The binder covered a small, mostly helical patch on an actinomycete HTH gntR-type domain-containing protein, together with the loops beside it. This surface mixed small hydrophobic side chains with charged and polar ones. All structures and outcomes here were computed, so they are predictions of binding and not measurements.

Target sequence: MDIDIDPDSSTAPFDQLRLQIIEQVRSGQLIAGTKIPTVRALAVEVGLAPNTVAKAYRELGEQGVIETRGKQGTFIASGGDPIRAGAEKAATGYVHELRKLGVSDEEILGFVQSALRGAE

Starting minibinder, 70 residues: SSLRSRRRLAIRALEEIGEEARGEPPSVRERILSVVERSKRRVREAESSAEVVAIVNIADEAVAAIRAAQ

The binder faced the target with helices 1 and 3. Each step changed the binder and was compared with the baseline, the best design up to that point.

## Step 1: position 9

Changing leucine 9 to methionine was favored by the calculation. On helix 1, leucine had rested against the target's Val44; methionine kept that contact and also reached Gly47 in the adjoining loop. Its longer, flexible chain probably followed this surface better. Met9 entered the baseline.

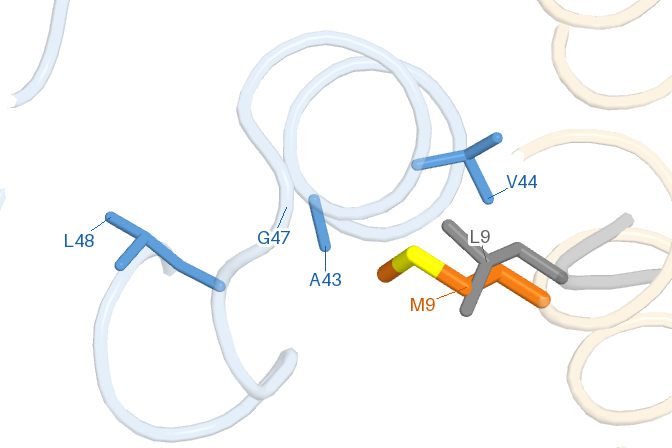
Leucine 9 to methionine near target Ala43, Val44, Gly47 and Leu48, with the old side chain gray, the new one orange and target residues blue. Dashes in these pictures mark polar contacts in a single prediction; the text goes by what most predictions agree on, which may be fewer bonds.

## Step 2: position 53

The calculation strongly disfavored valine 53 to asparagine. From helix 3, valine had lain against the target's Ala41, Val44 and Glu45, whereas the variant could not be placed reliably on the target. A polar amide was probably costly to bury on this largely nonpolar spot. Val53 stayed.

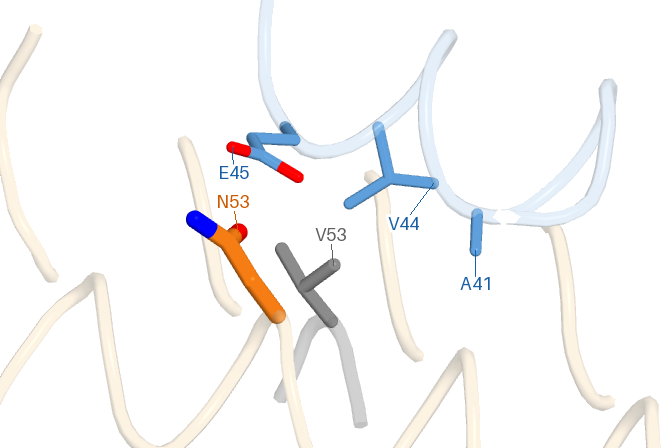
Valine 53 to asparagine, with target Ala41, Val44 and Glu45.

## Step 3: position 57

Asparagine 57 to glutamine was favored and carried forward. Both amides, on helix 3, hydrogen-bonded to the backbone of target Thr38 and touched Ala41, but glutamine also packed against Pro37 and Thr38. The extra methylene seemed to add contact without sacrificing the hydrogen bond.

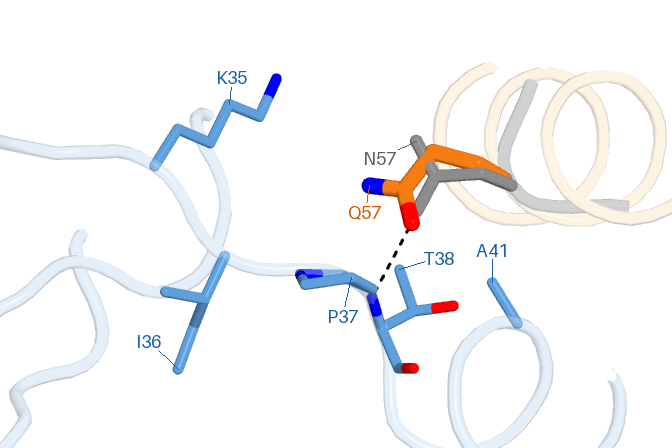
Asparagine 57 to glutamine, with target Lys35, Ile36, Pro37, Thr38 and Ala41.

## Step 4: positions 13 and 60

Together, alanine 13 to leucine and aspartate 60 to glutamate were disfavored. On helix 1, alanine had only grazed the target's Arg40, while leucine lay against Arg40 and Pro50. On helix 3, glutamate preserved aspartate's hydrogen bond to target Thr38 and salt bridge with Arg40. The binder's Met9 shifted from target Gly47 to Ala43. These contacts did not explain the setback, and neither change was kept.

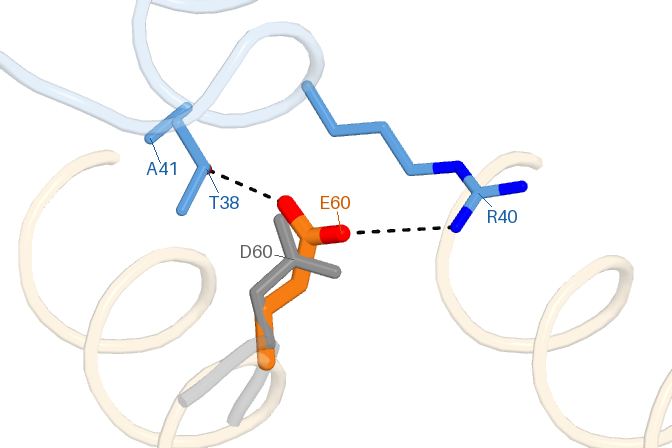
Aspartate 60 to glutamate, with target Thr38, Arg40 and Ala41.

## Step 5: position 53

Valine 53 to isoleucine was disfavored by the calculation. The larger side chain still met the target's Ala41 and Glu45 but lost Val44. Since both residues are hydrophobic, the result suggested limited room between the helices. The baseline kept valine.

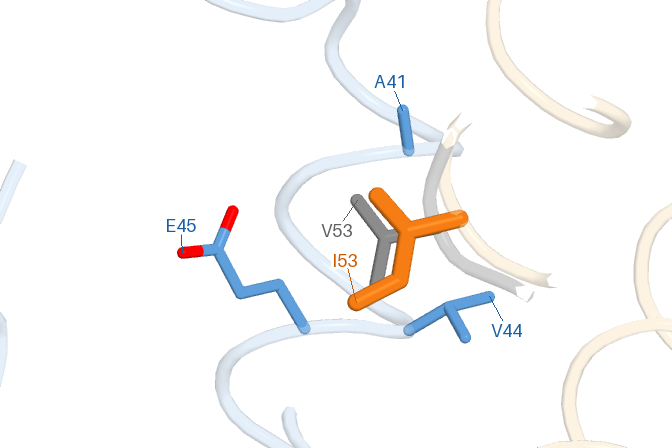
Valine 53 to isoleucine, with target Ala41, Val44 and Glu45.

## Step 6: positions 13 and 53

The calculation favored alanine 13 to leucine combined with valine 53 to alanine. Leu13 again covered the target's Arg40 and Pro50, while Ala53 retained target Val44 and Glu45 and gave up Ala41. The binder's Val52 now reached Val44, although its Arg6 lost a hydrogen bond to the Glu45 backbone.

A smaller residue at 53 may have let helix 3 settle closer while leucine filled space beside helix 1. Neither change was tested alone, so the credit belonged to the pair, and both joined the baseline.

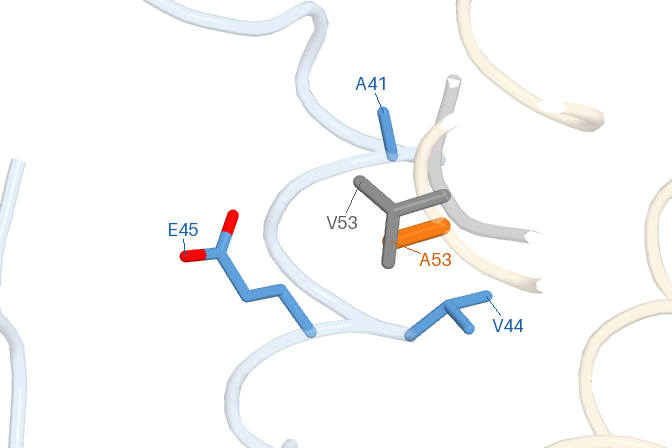
Valine 53 to alanine, with target Ala41, Val44 and Glu45.

## Step 7: positions 10 and 61

Alanine 10 to leucine with glutamate 61 to aspartate was strongly disfavored. Ala10, on helix 1, had touched the target's Val44, and Glu61, on helix 3, had formed a salt bridge with target Lys35. The variant had no dependable binding pose. Leucine may have crowded Val44, or the shorter acid may have fallen short of Lys35. Both changes were dropped.

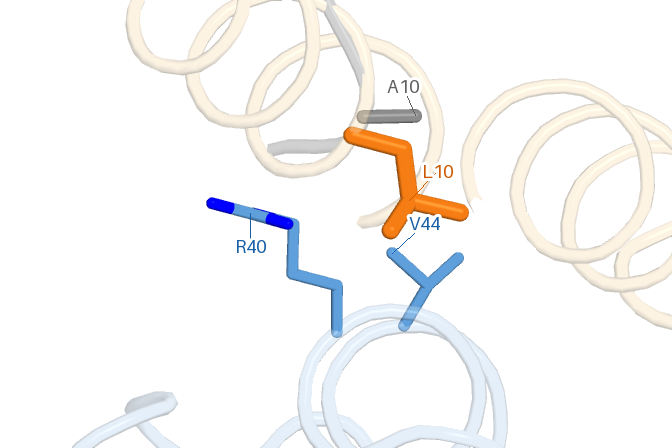
Alanine 10 to leucine, laid onto the earlier design's pose, with target Arg40 and Val44.

## Step 8: positions 9 and 53

The pairing of methionine 9 to leucine and alanine 53 to lysine was heavily disfavored and set aside. Met9 had contacted the target's Val44 and Gly47, and Ala53 its Val44 and Glu45; afterward the binder's placement was uncertain. Leu9 had been tolerated in the starting design, making the long, charged lysine the likelier cause despite the acidic Glu45 nearby, though this was not isolated.

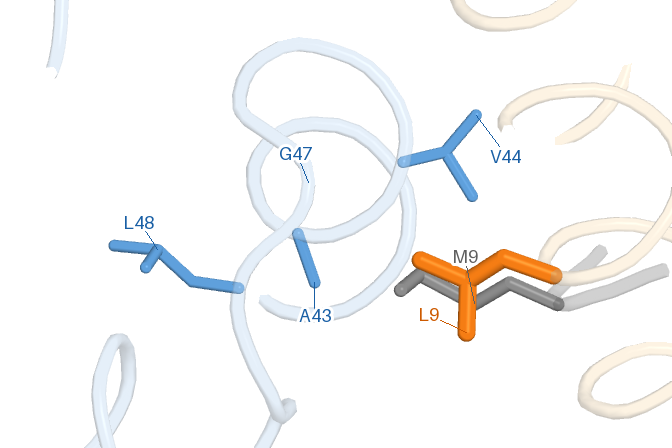
Methionine 9 to leucine, with target Ala43, Val44, Gly47 and Leu48.

## Step 9: positions 57 and 60

The calculation strongly disfavored glutamine 57 to leucine together with aspartate 60 to isoleucine. The original residues had supplied hydrogen bonds to the target's Thr38 and, through Asp60, a salt bridge with Arg40. Hydrocarbon side chains can make neither, which plausibly explained why no convincing complex emerged. Their separate costs were unknown, and the baseline stood.

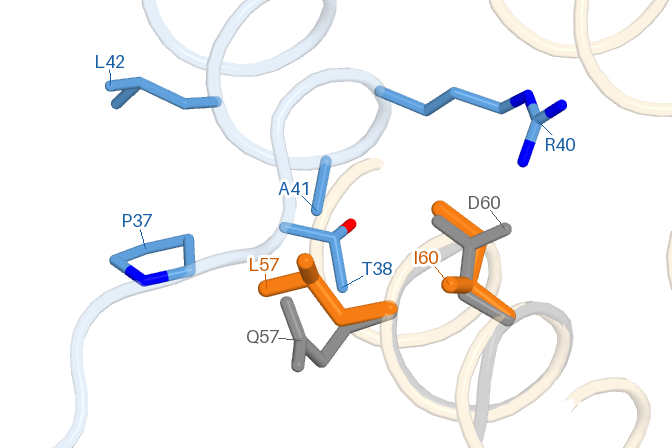
Glutamine 57 to leucine and aspartate 60 to isoleucine, laid onto the earlier design's pose, with target Pro37, Thr38, Arg40, Ala41 and Leu42.

## Step 10: position 60

On its own, aspartate 60 to histidine was sharply disfavored. Aspartate had bridged the target's Thr38 and Arg40, and with histidine the binder found no reliable pose. The ring can form hydrogen bonds but is bulkier and lacks the negative charge, suggesting that this site needed a compact acid. Asp60 remained.

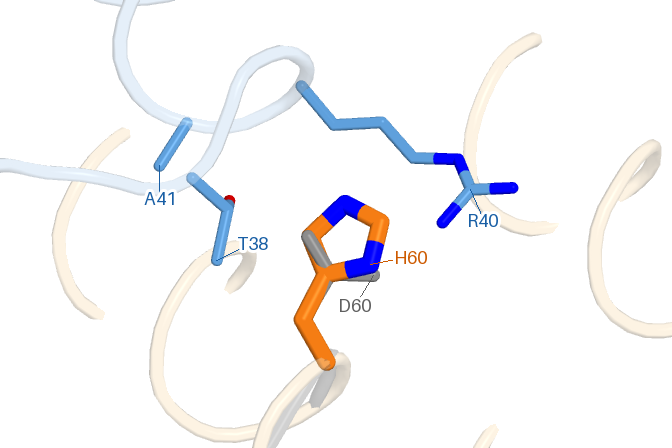
Aspartate 60 to histidine, laid onto the earlier design's pose, with target Thr38, Arg40 and Ala41.

## Step 11: position 49

Serine 49 to isoleucine was favored by the calculation. Serine, on helix 3, had made no consistent contact, whereas isoleucine leaned on the target's Glu45, probably against the nonpolar stem of its side chain. The binder's Arg6 regained its hydrogen bond to the Glu45 backbone, and Met9 moved from target Gly47 to Pro50. Ile49 became part of the baseline.

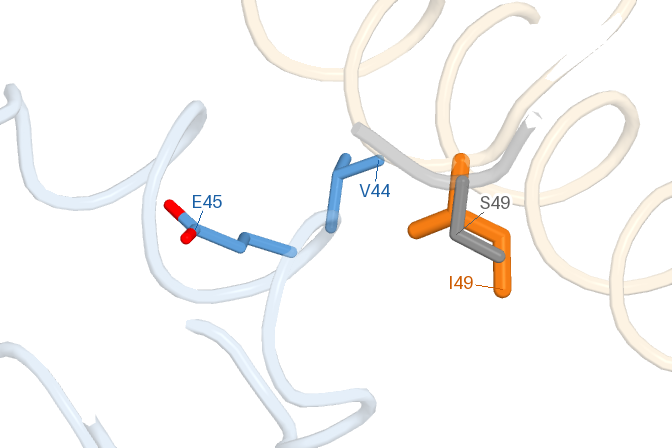
Serine 49 to isoleucine, with target Val44 and Glu45.

## Step 12: positions 10 and 17

Alanine 10 to valine plus isoleucine 17 to tyrosine was strongly disfavored. Valine pressed on the target's Val44, which alanine had by now only brushed, and tyrosine lay on Arg40 as isoleucine had. The binder's Leu13 gained a backbone hydrogen bond to Arg40 but lost target Pro50, while Arg6 lost its hydrogen bond to Glu45 and its contact with Gly47. Added bulk may have displaced helix 1, though either change could have been responsible. Neither was retained.

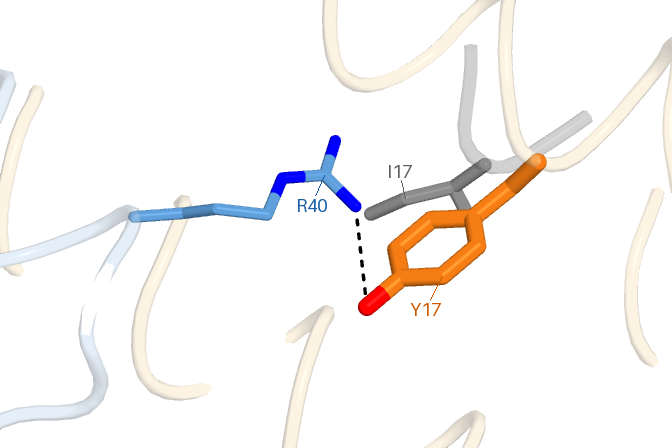
Isoleucine 17 to tyrosine, with target Arg40.

## Step 13: position 68

The calculation was indifferent to alanine 68 to glutamine. Near the end of helix 3, alanine had scarcely reached the target's Lys71, and glutamine packed against it. Contact with a flexible loop lysine apparently offered little, so Ala68 stayed.

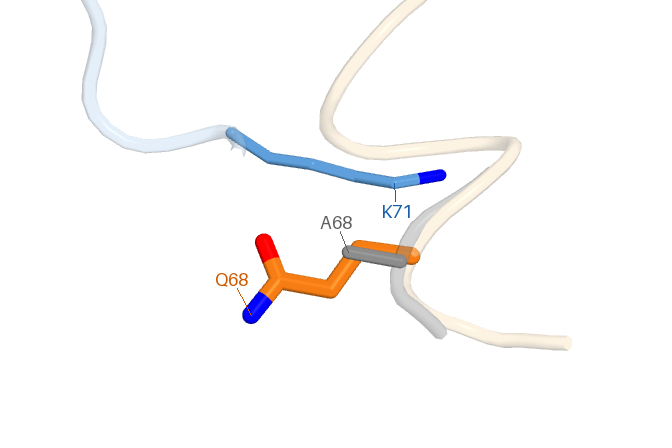
Alanine 68 to glutamine, with target Lys71.

## Step 14: position 61

Glutamate 61 to arginine was disfavored. The salt bridge with the target's Lys35 gave way to two positive charges close together. Arginine packed on Lys35 and hydrogen-bonded to the backbone of target Ile36, but this apparently did not make up for the charge reversal. Glu61 was kept.

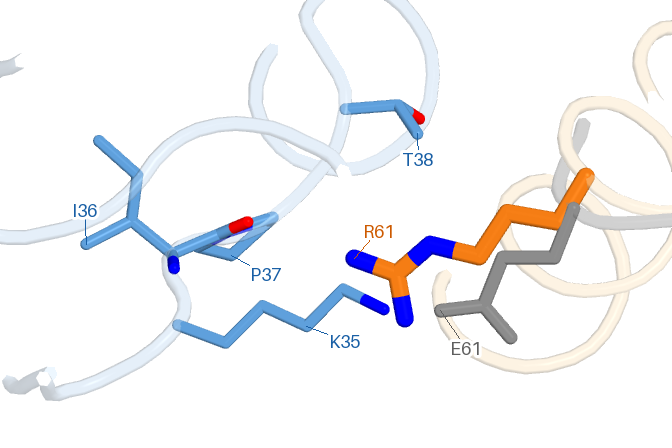
Glutamate 61 to arginine, with target Lys35, Ile36, Pro37 and Thr38.

## Step 15: position 68

Alanine 68 to isoleucine was neither favored nor disfavored. Like glutamine, isoleucine made fuller contact with the target's Lys71 to no clear effect, suggesting a tolerant edge position. The baseline was unchanged.

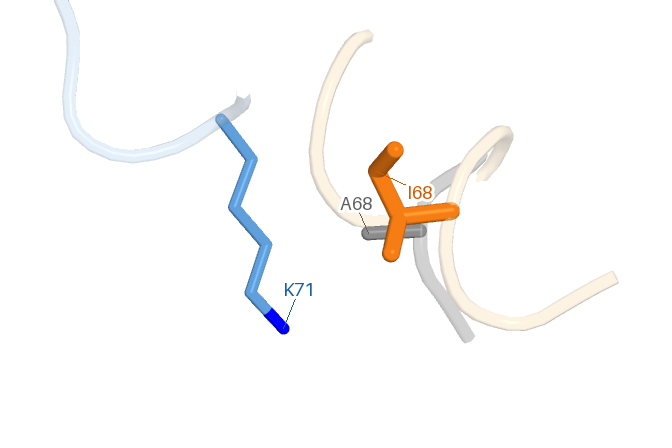
Alanine 68 to isoleucine, with target Lys71.

## Step 16: positions 24 and 64

Glutamate 24 to aspartate with alanine 64 to methionine left the calculation's verdict about the same. Position 24, in a binder loop, had no lasting target contact with either acid. On helix 3, Ala64 had touched the target's Lys71, while methionine only skimmed Thr38, and the binder's Met9 lost target Pro50. These losses appeared to matter little, and the pair was not adopted.

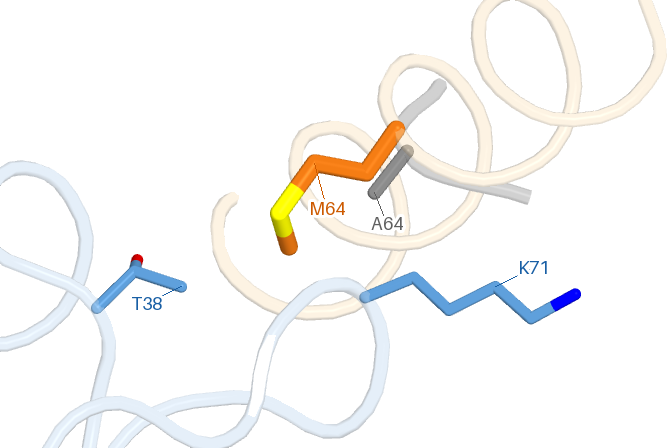
Alanine 64 to methionine, with target Thr38 and Lys71.

## Step 17: position 19

Glutamate 19 to arginine made no appreciable difference to the calculation. Neither side chain at this helix 1 position engaged the target consistently, which probably explained why reversing the charge was tolerated. Glu19 stayed.

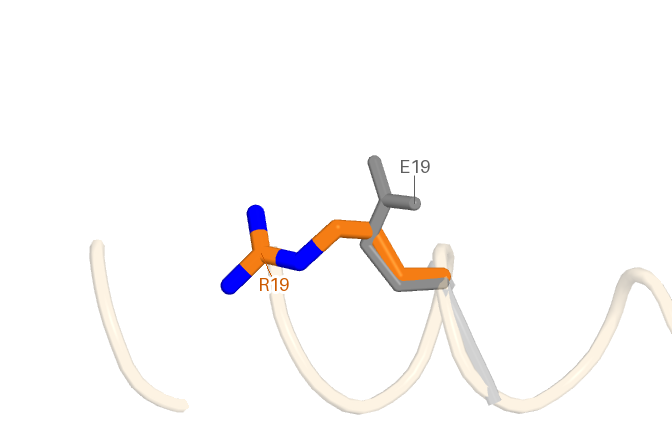
Glutamate 19 to arginine, with no target residue close enough to be drawn.

## The resulting design

The best design was the baseline from step 11, carrying Met9, Leu13, Ile49, Ala53 and Gln57. The calculation strongly favored it over the start, and its interface was predicted with confidence.

Final sequence: SSLRSRRRMAIRLLEEIGEEARGEPPSVRERILSVVERSKRRVREAESIAEVAAIVQIADEAVAAIRAAQ

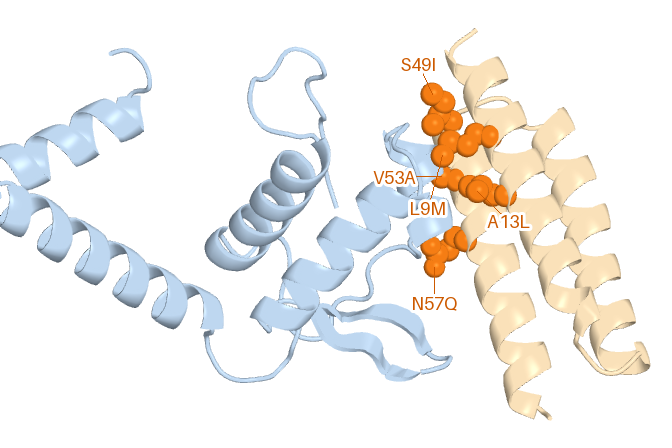
The whole final complex, with the target pale blue, the binder pale orange and side chains that differ from the start as orange spheres.

The predictions favored nonpolar cover for the target's helical face. The binder's Met9 reached Ala43, Val44 and Pro50, Leu13 lay on Arg40 and Pro50, and Ile49 covered Glu45, with support from Ile17, Val52 and Val56. Binder position 53 did best with a small nonpolar side chain, alanine in the company of Leu13.

Around that core, the predictions favored matched polar groups on the binder: Gln57 for the backbone of target Thr38, Asp60 for Thr38 and Arg40, and Glu61 for Lys35. The binder's Glu20 also paired with Arg40, and its Arg6 bonded to the backbone of Val44 and Glu45, though neither was varied.

The computed results argued against larger or polar residues at binder position 53, loss of the acid at 60 and positive charge at 61. Extra bulk at 10 or 17 was suspect, but was tested only in pairs. The changes tried at 19, 24, 64 and 68 offered no predicted gain in binding.